Editing a minibinder against a Velvet domain-containing protein

The target, a Velvet domain-containing protein from Xylariales fungi, possibly represented by a single domain: MSGCSSKEGKGVQKHLQPDELGITKTRIRDRQFAATMVTVAVQPPTQVQAGAVMYPPLVISSDNNDAYDFFQVALVDSYGRVLEDQLYGTLSASGKSLDDRSVSRSSRNTLYSVFPDLIVSYAGVYALRITAIQMDYGSPDGAVAVIAASTTTSQIIVYDQSVATEIPSPDEQTLLRRLRRHGGFGVPRSPR

The starting minibinder, 92 residues long: MIVEKKYAGKNGEPDELIEEKTFDTEEDAKKYMREKVKESMMELYNNGYPDFVVKTDPDLKPNGYIKIYAKRRGSDEPFEPEYVFELKDEEQ

The starting design meets the target mainly through its first helix. Along that helix, binder R34 rests on target Y137, while binder K38, M41 and M42 gather around target F70. Binder Y45 and N46 form hydrogen bonds to the target backbone at V73, L91 and S92. Outside the helix, binder V54 lies against target M135 and V144, binder I66 against target Y137, and binder R73 against target E84.

Every structure and outcome described here is predicted by computation, and none is measured. Each round edits the parent sequence, meaning the best design so far. From here on, residues belong to the binder unless marked as the target's.

Round 1. K30E, R34K and K61E are made together. R34 lies against target Y137, whereas K30 in the helix and K61 in a loop have no lasting contact. The set is predicted to be advantageous and becomes the parent sequence. K34 stays on target Y137, and a shift in pose brings N63 there too. Neither glutamate engages the target, so the more negative overall charge may contribute, but no single edit can be credited.

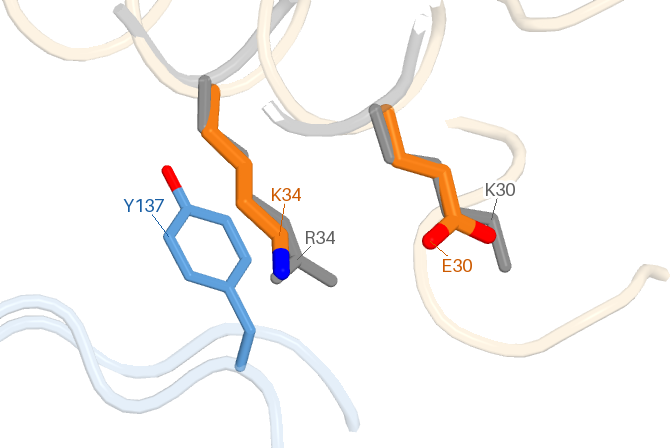
R34K and K30E are shown with target Y137, with old side chains in gray, new ones in orange and target residues in blue. These views use one predicted model apiece and draw its polar contacts as dashes; the discussion ignores those that don't recur across predictions.

Round 2. E4K, T25S and P50K alter the first strand, a loop and the third strand, all at positions without a regular target partner. The edits are predicted to be tolerated, with no real gain, and the parent sequence stands. K50 forms a salt bridge to target E84, while Y45 loses its packing against target V73. These changes may offset each other.

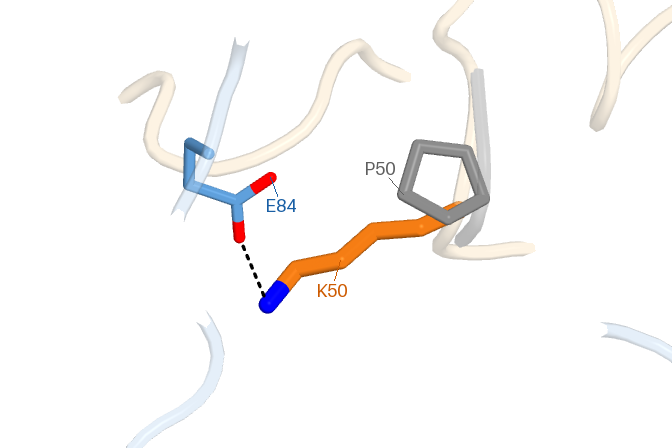
P50K is shown beside target E84.

Round 3. K34A cuts the lysine resting on target Y137 down to a methyl group. This is predicted to be severely damaging, and the edit is dropped. The binder can no longer be placed reliably on the target. Arginine and lysine both offer a long aliphatic stem and a positive tip to an aromatic ring, and alanine's lack of both is the likely cause.

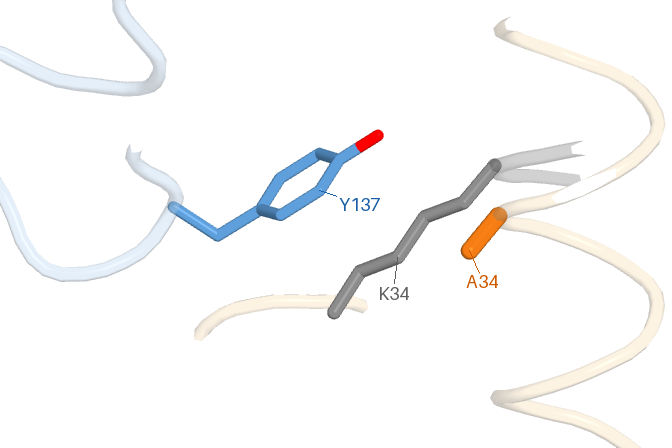
K34A is shown with target Y137.

Round 4. F52L replaces a third-strand phenylalanine that only grazes target Q72 and A145. The variant comes out level in the prediction and is not adopted. In a shifted pose, the leucine brushes target T24 and Q72. The aromatic ring appears to contribute little that a leucine cannot supply.

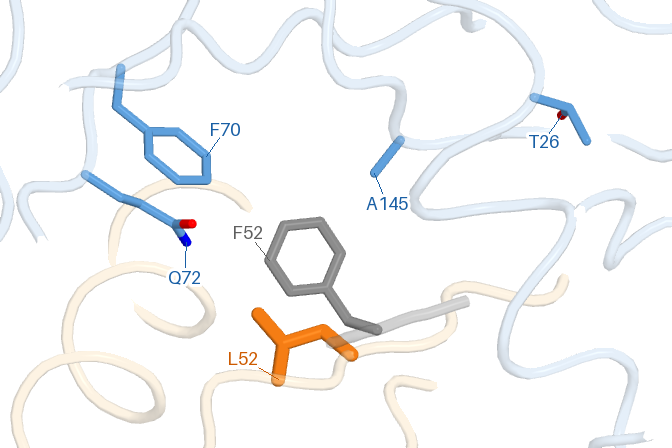
F52L is shown among target T26, F70, Q72 and A145.

Round 5. P50K and F52L are now paired, replacing the unengaged proline and the phenylalanine near target Q72 and A145. The pair comes out ahead in the prediction and is carried forward. K50 packs against target E84 and forms the salt bridge, while L52 skims target Q72. Y45 and N46 settle against target S92, although M42 and N46 each give up a hydrogen bond to it. Neither edit brought a gain in its earlier setting, so the benefit may depend on their combination.

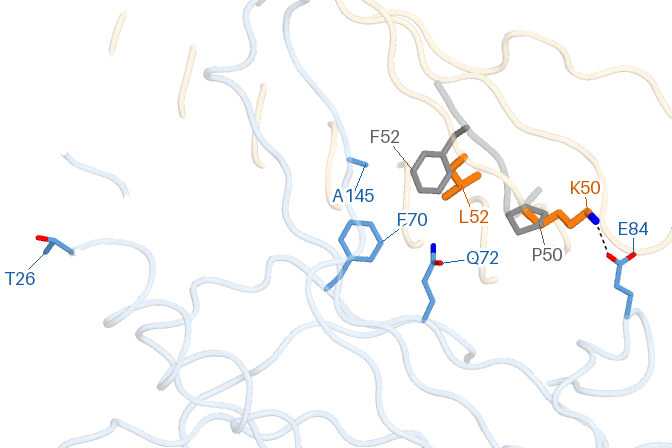
F52L and P50K are shown with target T26, F70, Q72, E84 and A145.

Round 6. K38N and Y45W both fall in the helix. K38 lies on target D69 and F70, and Y45 sits among target Q72, V73, L91 and S92, hydrogen bonding to the V73 backbone. The variant comes out behind in the prediction and is set aside. N38 gains a hydrogen bond to target D69, and W45 bonds to the backbone of target L91 instead of V73. These new bonds may not repay the loss of the tyrosine hydroxyl, or of a positive charge beside an aspartate.

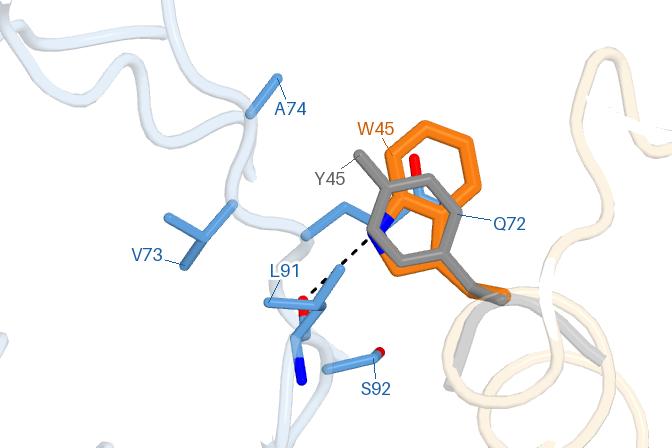
Y45W is shown with target Q72, V73, A74, L91 and S92.

Round 7. L52I changes the leucine near target Q72, and G74S changes a loop glycine whose backbone bonds to target E84. Together they are predicted to be strongly damaging, and neither is kept. S74 adds a hydrogen bond to target E84, but I52 only brushes target I28, and Y45 loses its bond to target V73 and its packing on target L91 and S92. Either edit could be tipping the helix out of its preferred seat.

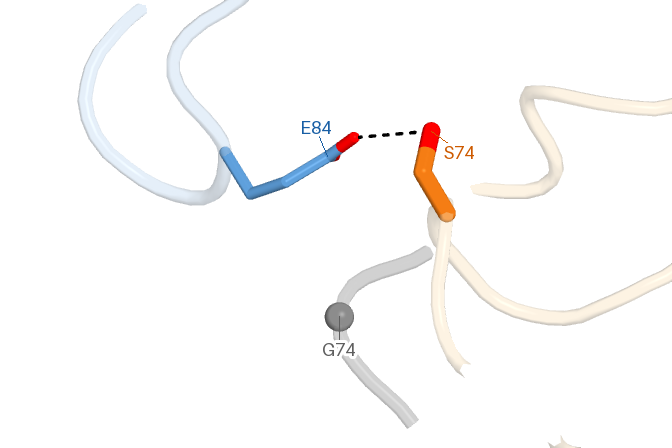
G74S is shown with target E84, the old binder overlaid on the new pose.

Round 8. The edits are N46L and L52Q. N46 touches target T90 and S92 and bonds to the target backbone at L91 and S92, while L52 just reaches target Q72. The variant falls far behind in the prediction and is discarded. No dependable pose emerges. A leucine side chain cannot make asparagine's hydrogen bonds, which is a plausible cause, though the polar glutamine may also cost something.

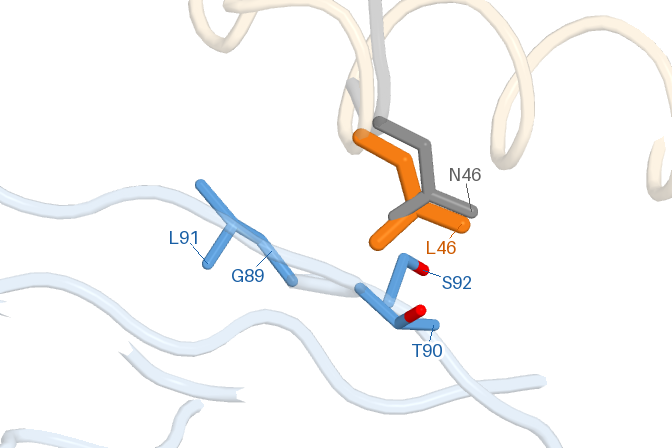
N46L is overlaid on the earlier pose beside target G89, T90, L91 and S92.

Round 9. K34Y and I66T change two residues that share target Y137, with I66, on the fourth strand, also touching target A143. The pair is predicted to be highly damaging, so the parent sequence is retained. The binder's position becomes uncertain. A bulky neutral ring at 34 and a smaller polar residue at 66 probably disrupt the surface that receives the target tyrosine.

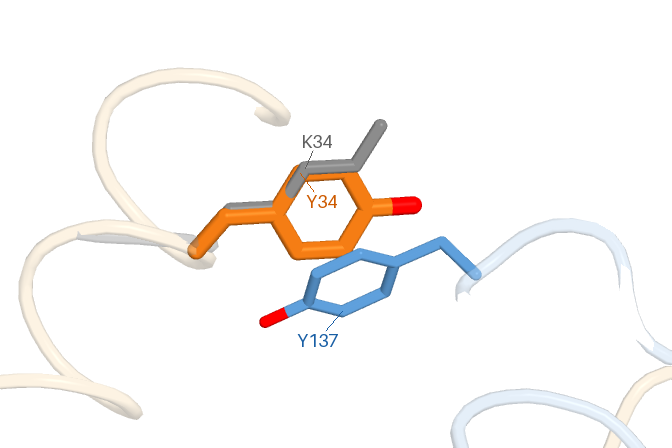
K34Y is overlaid on the earlier pose beside target Y137.

Round 10. Y45P, P62V and I66G affect the tyrosine bonded to target V73, a loop proline grazing target G142 and A143, and the isoleucine on target Y137. The prediction puts this variant far behind, and it is dropped. There is no trustworthy complex to inspect. Proline tends to break helices and glycine removes side-chain packing, so Y45P and I66G are the likelier culprits.

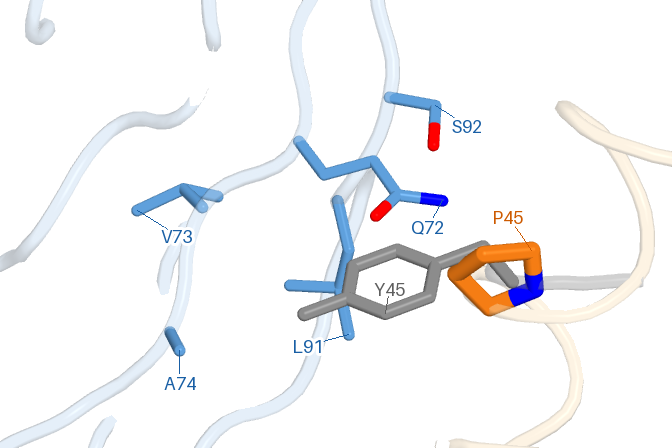
Y45P is shown with target Q72, V73, A74, L91 and S92.

Round 11. K50P restores proline in place of the lysine paired with target E84, and D57K reverses the charge of a loop residue with no lasting contact. The combination is predicted to be severely damaging and is not kept. Its placement on the target is unresolved. Losing the salt bridge may matter, but earlier designs dock with P50, so D57K or the pairing of P50 with L52 may share the blame.

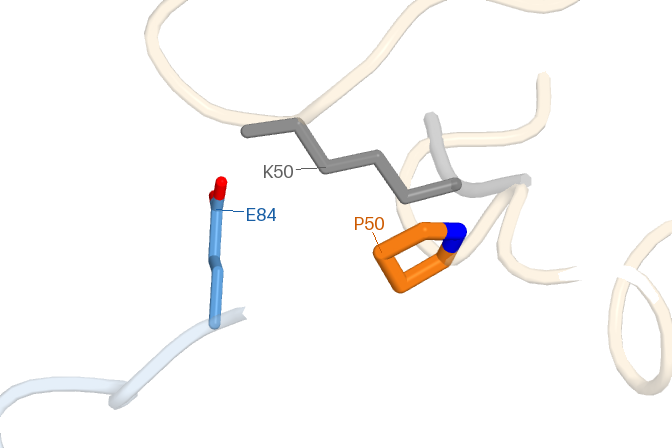
K50P is overlaid on the earlier pose beside target E84.

Round 12. N46L is combined with G74R. The asparagine bonds to the backbone of target L91 and S92, and the glycine's backbone bonds to target E84. This variant comes out far behind in the prediction and is discarded. No clear binding mode remains. Both variants carrying N46L fare alike, which strengthens the case for asparagine, although neither tests it alone.

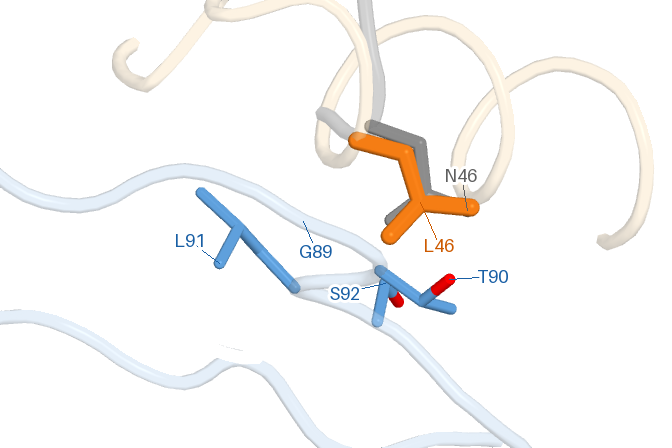
N46L is shown on the earlier pose with target G89, T90, L91 and S92.

Round 13. M42I changes the helix residue lying on target F70, S92, A93 and S94, and P62V changes the proline near target G142 and A143. The edits are predicted to be advantageous, and both enter the parent sequence. I42 keeps those partners except target S94, V62 has no lasting contact, and a few interactions elsewhere disappear. The contacts do not explain the gain, though a less flexible isoleucine might suit this patch.

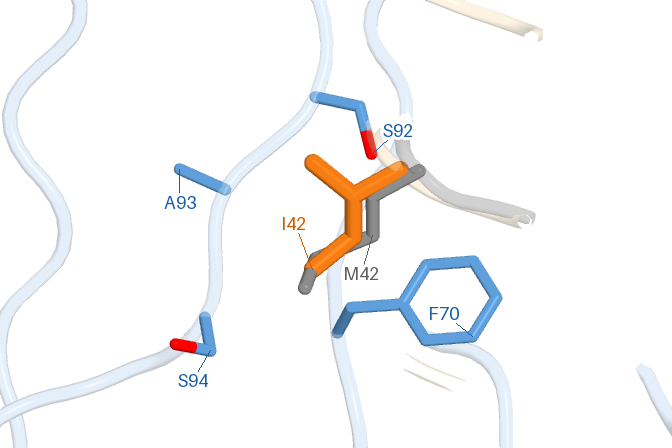
M42I is shown with target F70, S92, A93 and S94, the old binder overlaid on the new pose.

Round 14. Y45H and N46F replace the helix neighbors that bond to the target backbone at V73, L91 and S92. They are predicted to be very damaging and are left out. The model finds no convincing placement. Histidine probably cannot reach as far as the tyrosine hydroxyl, and phenylalanine offers the target backbone no side-chain hydrogen bond.

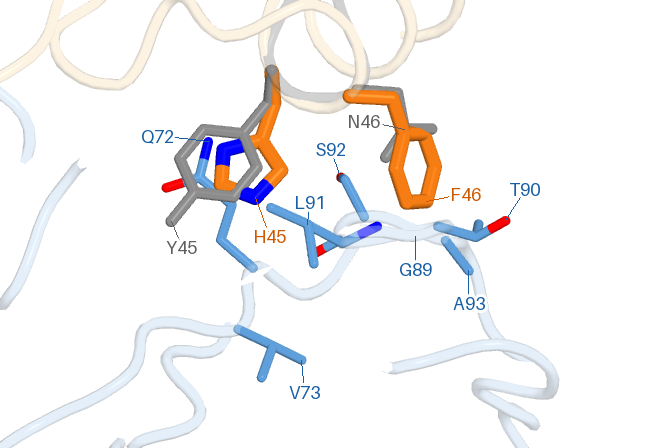
Y45H and N46F are overlaid on the earlier pose with target Q72, V73 and G89 through A93.

Round 15. M41E and G74D introduce acids at the methionine on target F70 and at the glycine that now lightly touches target E84 and D85. The variant lands far behind in the prediction and is dropped. Its pose is too uncertain to interpret. Burying a charge against phenylalanine and placing an acid beside other acids are both plausible penalties.

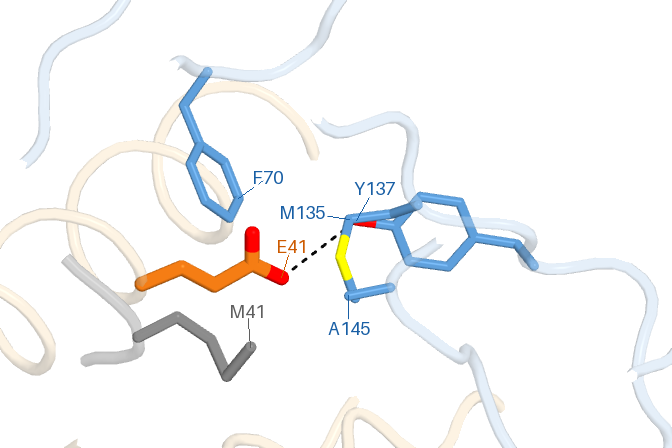
M41E is shown with target F70, M135, Y137 and A145.

Round 16. K38R changes the lysine on target D69 and F70, and I42K changes the isoleucine on target F70, S92 and A93. The pair is predicted to be strongly damaging, and the parent sequence stands. No reliable complex results. Arginine preserves the charge at 38, so suspicion falls mainly on the new charge at the hydrophobic position 42, though the effects are not separated.

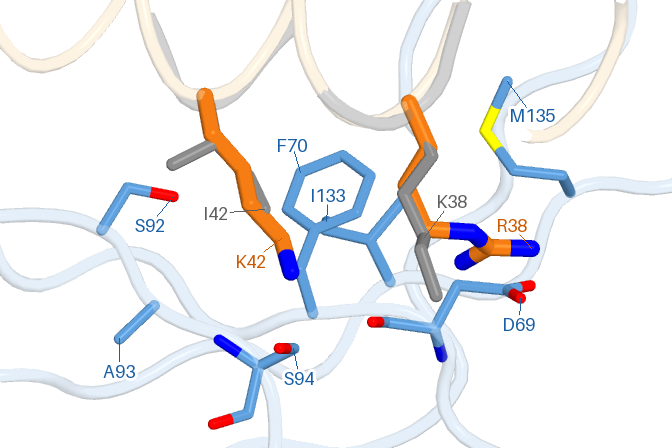
I42K and K38R are overlaid on the earlier pose with target D69, F70, S92, A93, S94, I133 and M135.

Round 17. N11D and T25S alter loop residues without regular partners, while I42M returns methionine to the position on target F70, S92 and A93. The set comes out behind in the prediction and is not adopted. M42 keeps those partners, and M42 and N46 regain hydrogen bonds to target S92, but Y45 and N46 stop packing against it. With round 13, this suggests a preference for isoleucine, although other edits accompany both comparisons.

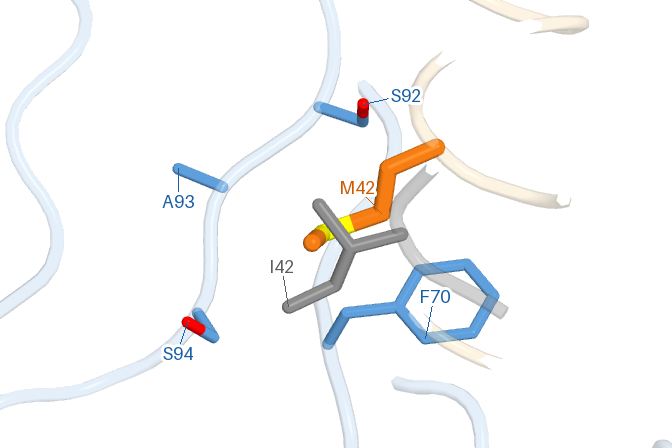
I42M is shown with target F70, S92, A93 and S94.

Round 18. D51S replaces a third-strand aspartate that has no lasting target contact. The edit is predicted to be advantageous and is kept. The serine does not engage the target either, but the pose shifts: D15 bonds to target H15, and M41 packs against target M135 and A145. K50 loses its packing on target E84 but keeps the salt bridge. The effect seems indirect, perhaps arising from the removal of a negative charge next to K50.

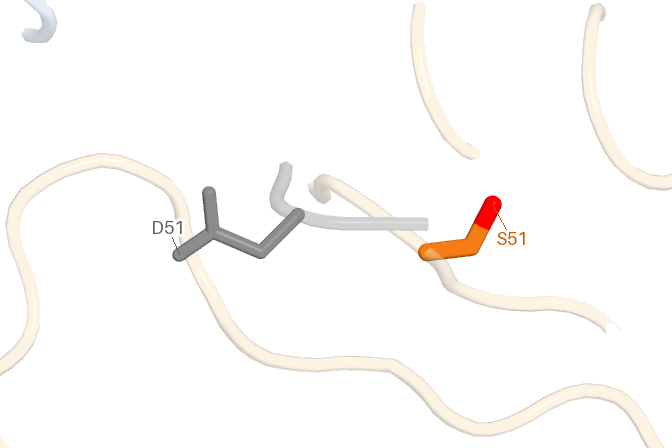
D51S is shown with the old binder overlaid on the new pose.

The best design is the product of round 18, carrying K30E, R34K, M42I, P50K, D51S, F52L, K61E and P62V: MIVEKKYAGKNGEPDELIEEKTFDTEEDAEKYMKEKVKESMIELYNNGYKSLVVKTDPDLEVNGYIKIYAKRRGSDEPFEPEYVFELKDEEQ

It comes out far ahead of the starting design in the prediction, and its interface is modelled with confidence. Beyond the helix, V53 and K55 form backbone-to-backbone hydrogen bonds with target V144 and G142, and V54 rests on target L21 and I23. L52, Y69 and F79 gather around target P18, while A8, D15, K67 and P81 meet target H15.

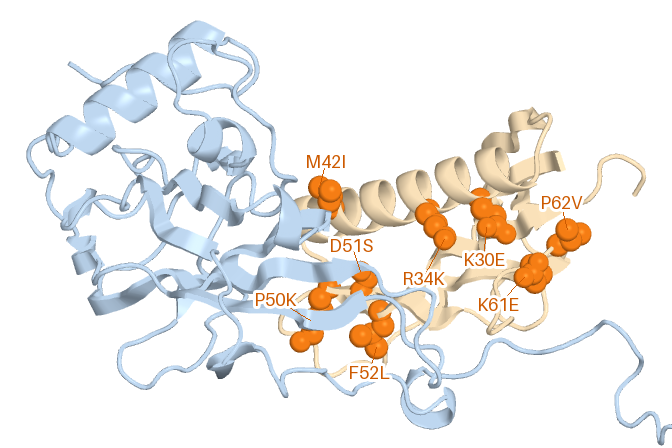
The whole final complex is shown with the target in pale blue, the binder in pale orange and side chains that differ from the start as orange spheres.

For this target, the predictions favor a helix that covers target F70 with hydrophobic side chains, methionine at 41 and preferably isoleucine at 42, with K38 alongside near target D69. They favor tyrosine at 45 and asparagine at 46 to hydrogen bond with the target backbone at V73, L91 and S92. Target Y137 is best served by a long, positive residue at 34, supported by I66. Near target E84, the preferred arrangement is K50 together with S51 and L52, and glycine retained at 74.

The predictions argue most directly against trimming position 34 to alanine. On evidence from combined edits, they also disfavor charges at 41 or 42, nonpolar residues at 46, and replacements for Y45, I66 or G74. An added hydrogen bond or salt bridge is no guarantee of better predicted binding, especially when the helix loses contacts in exchange.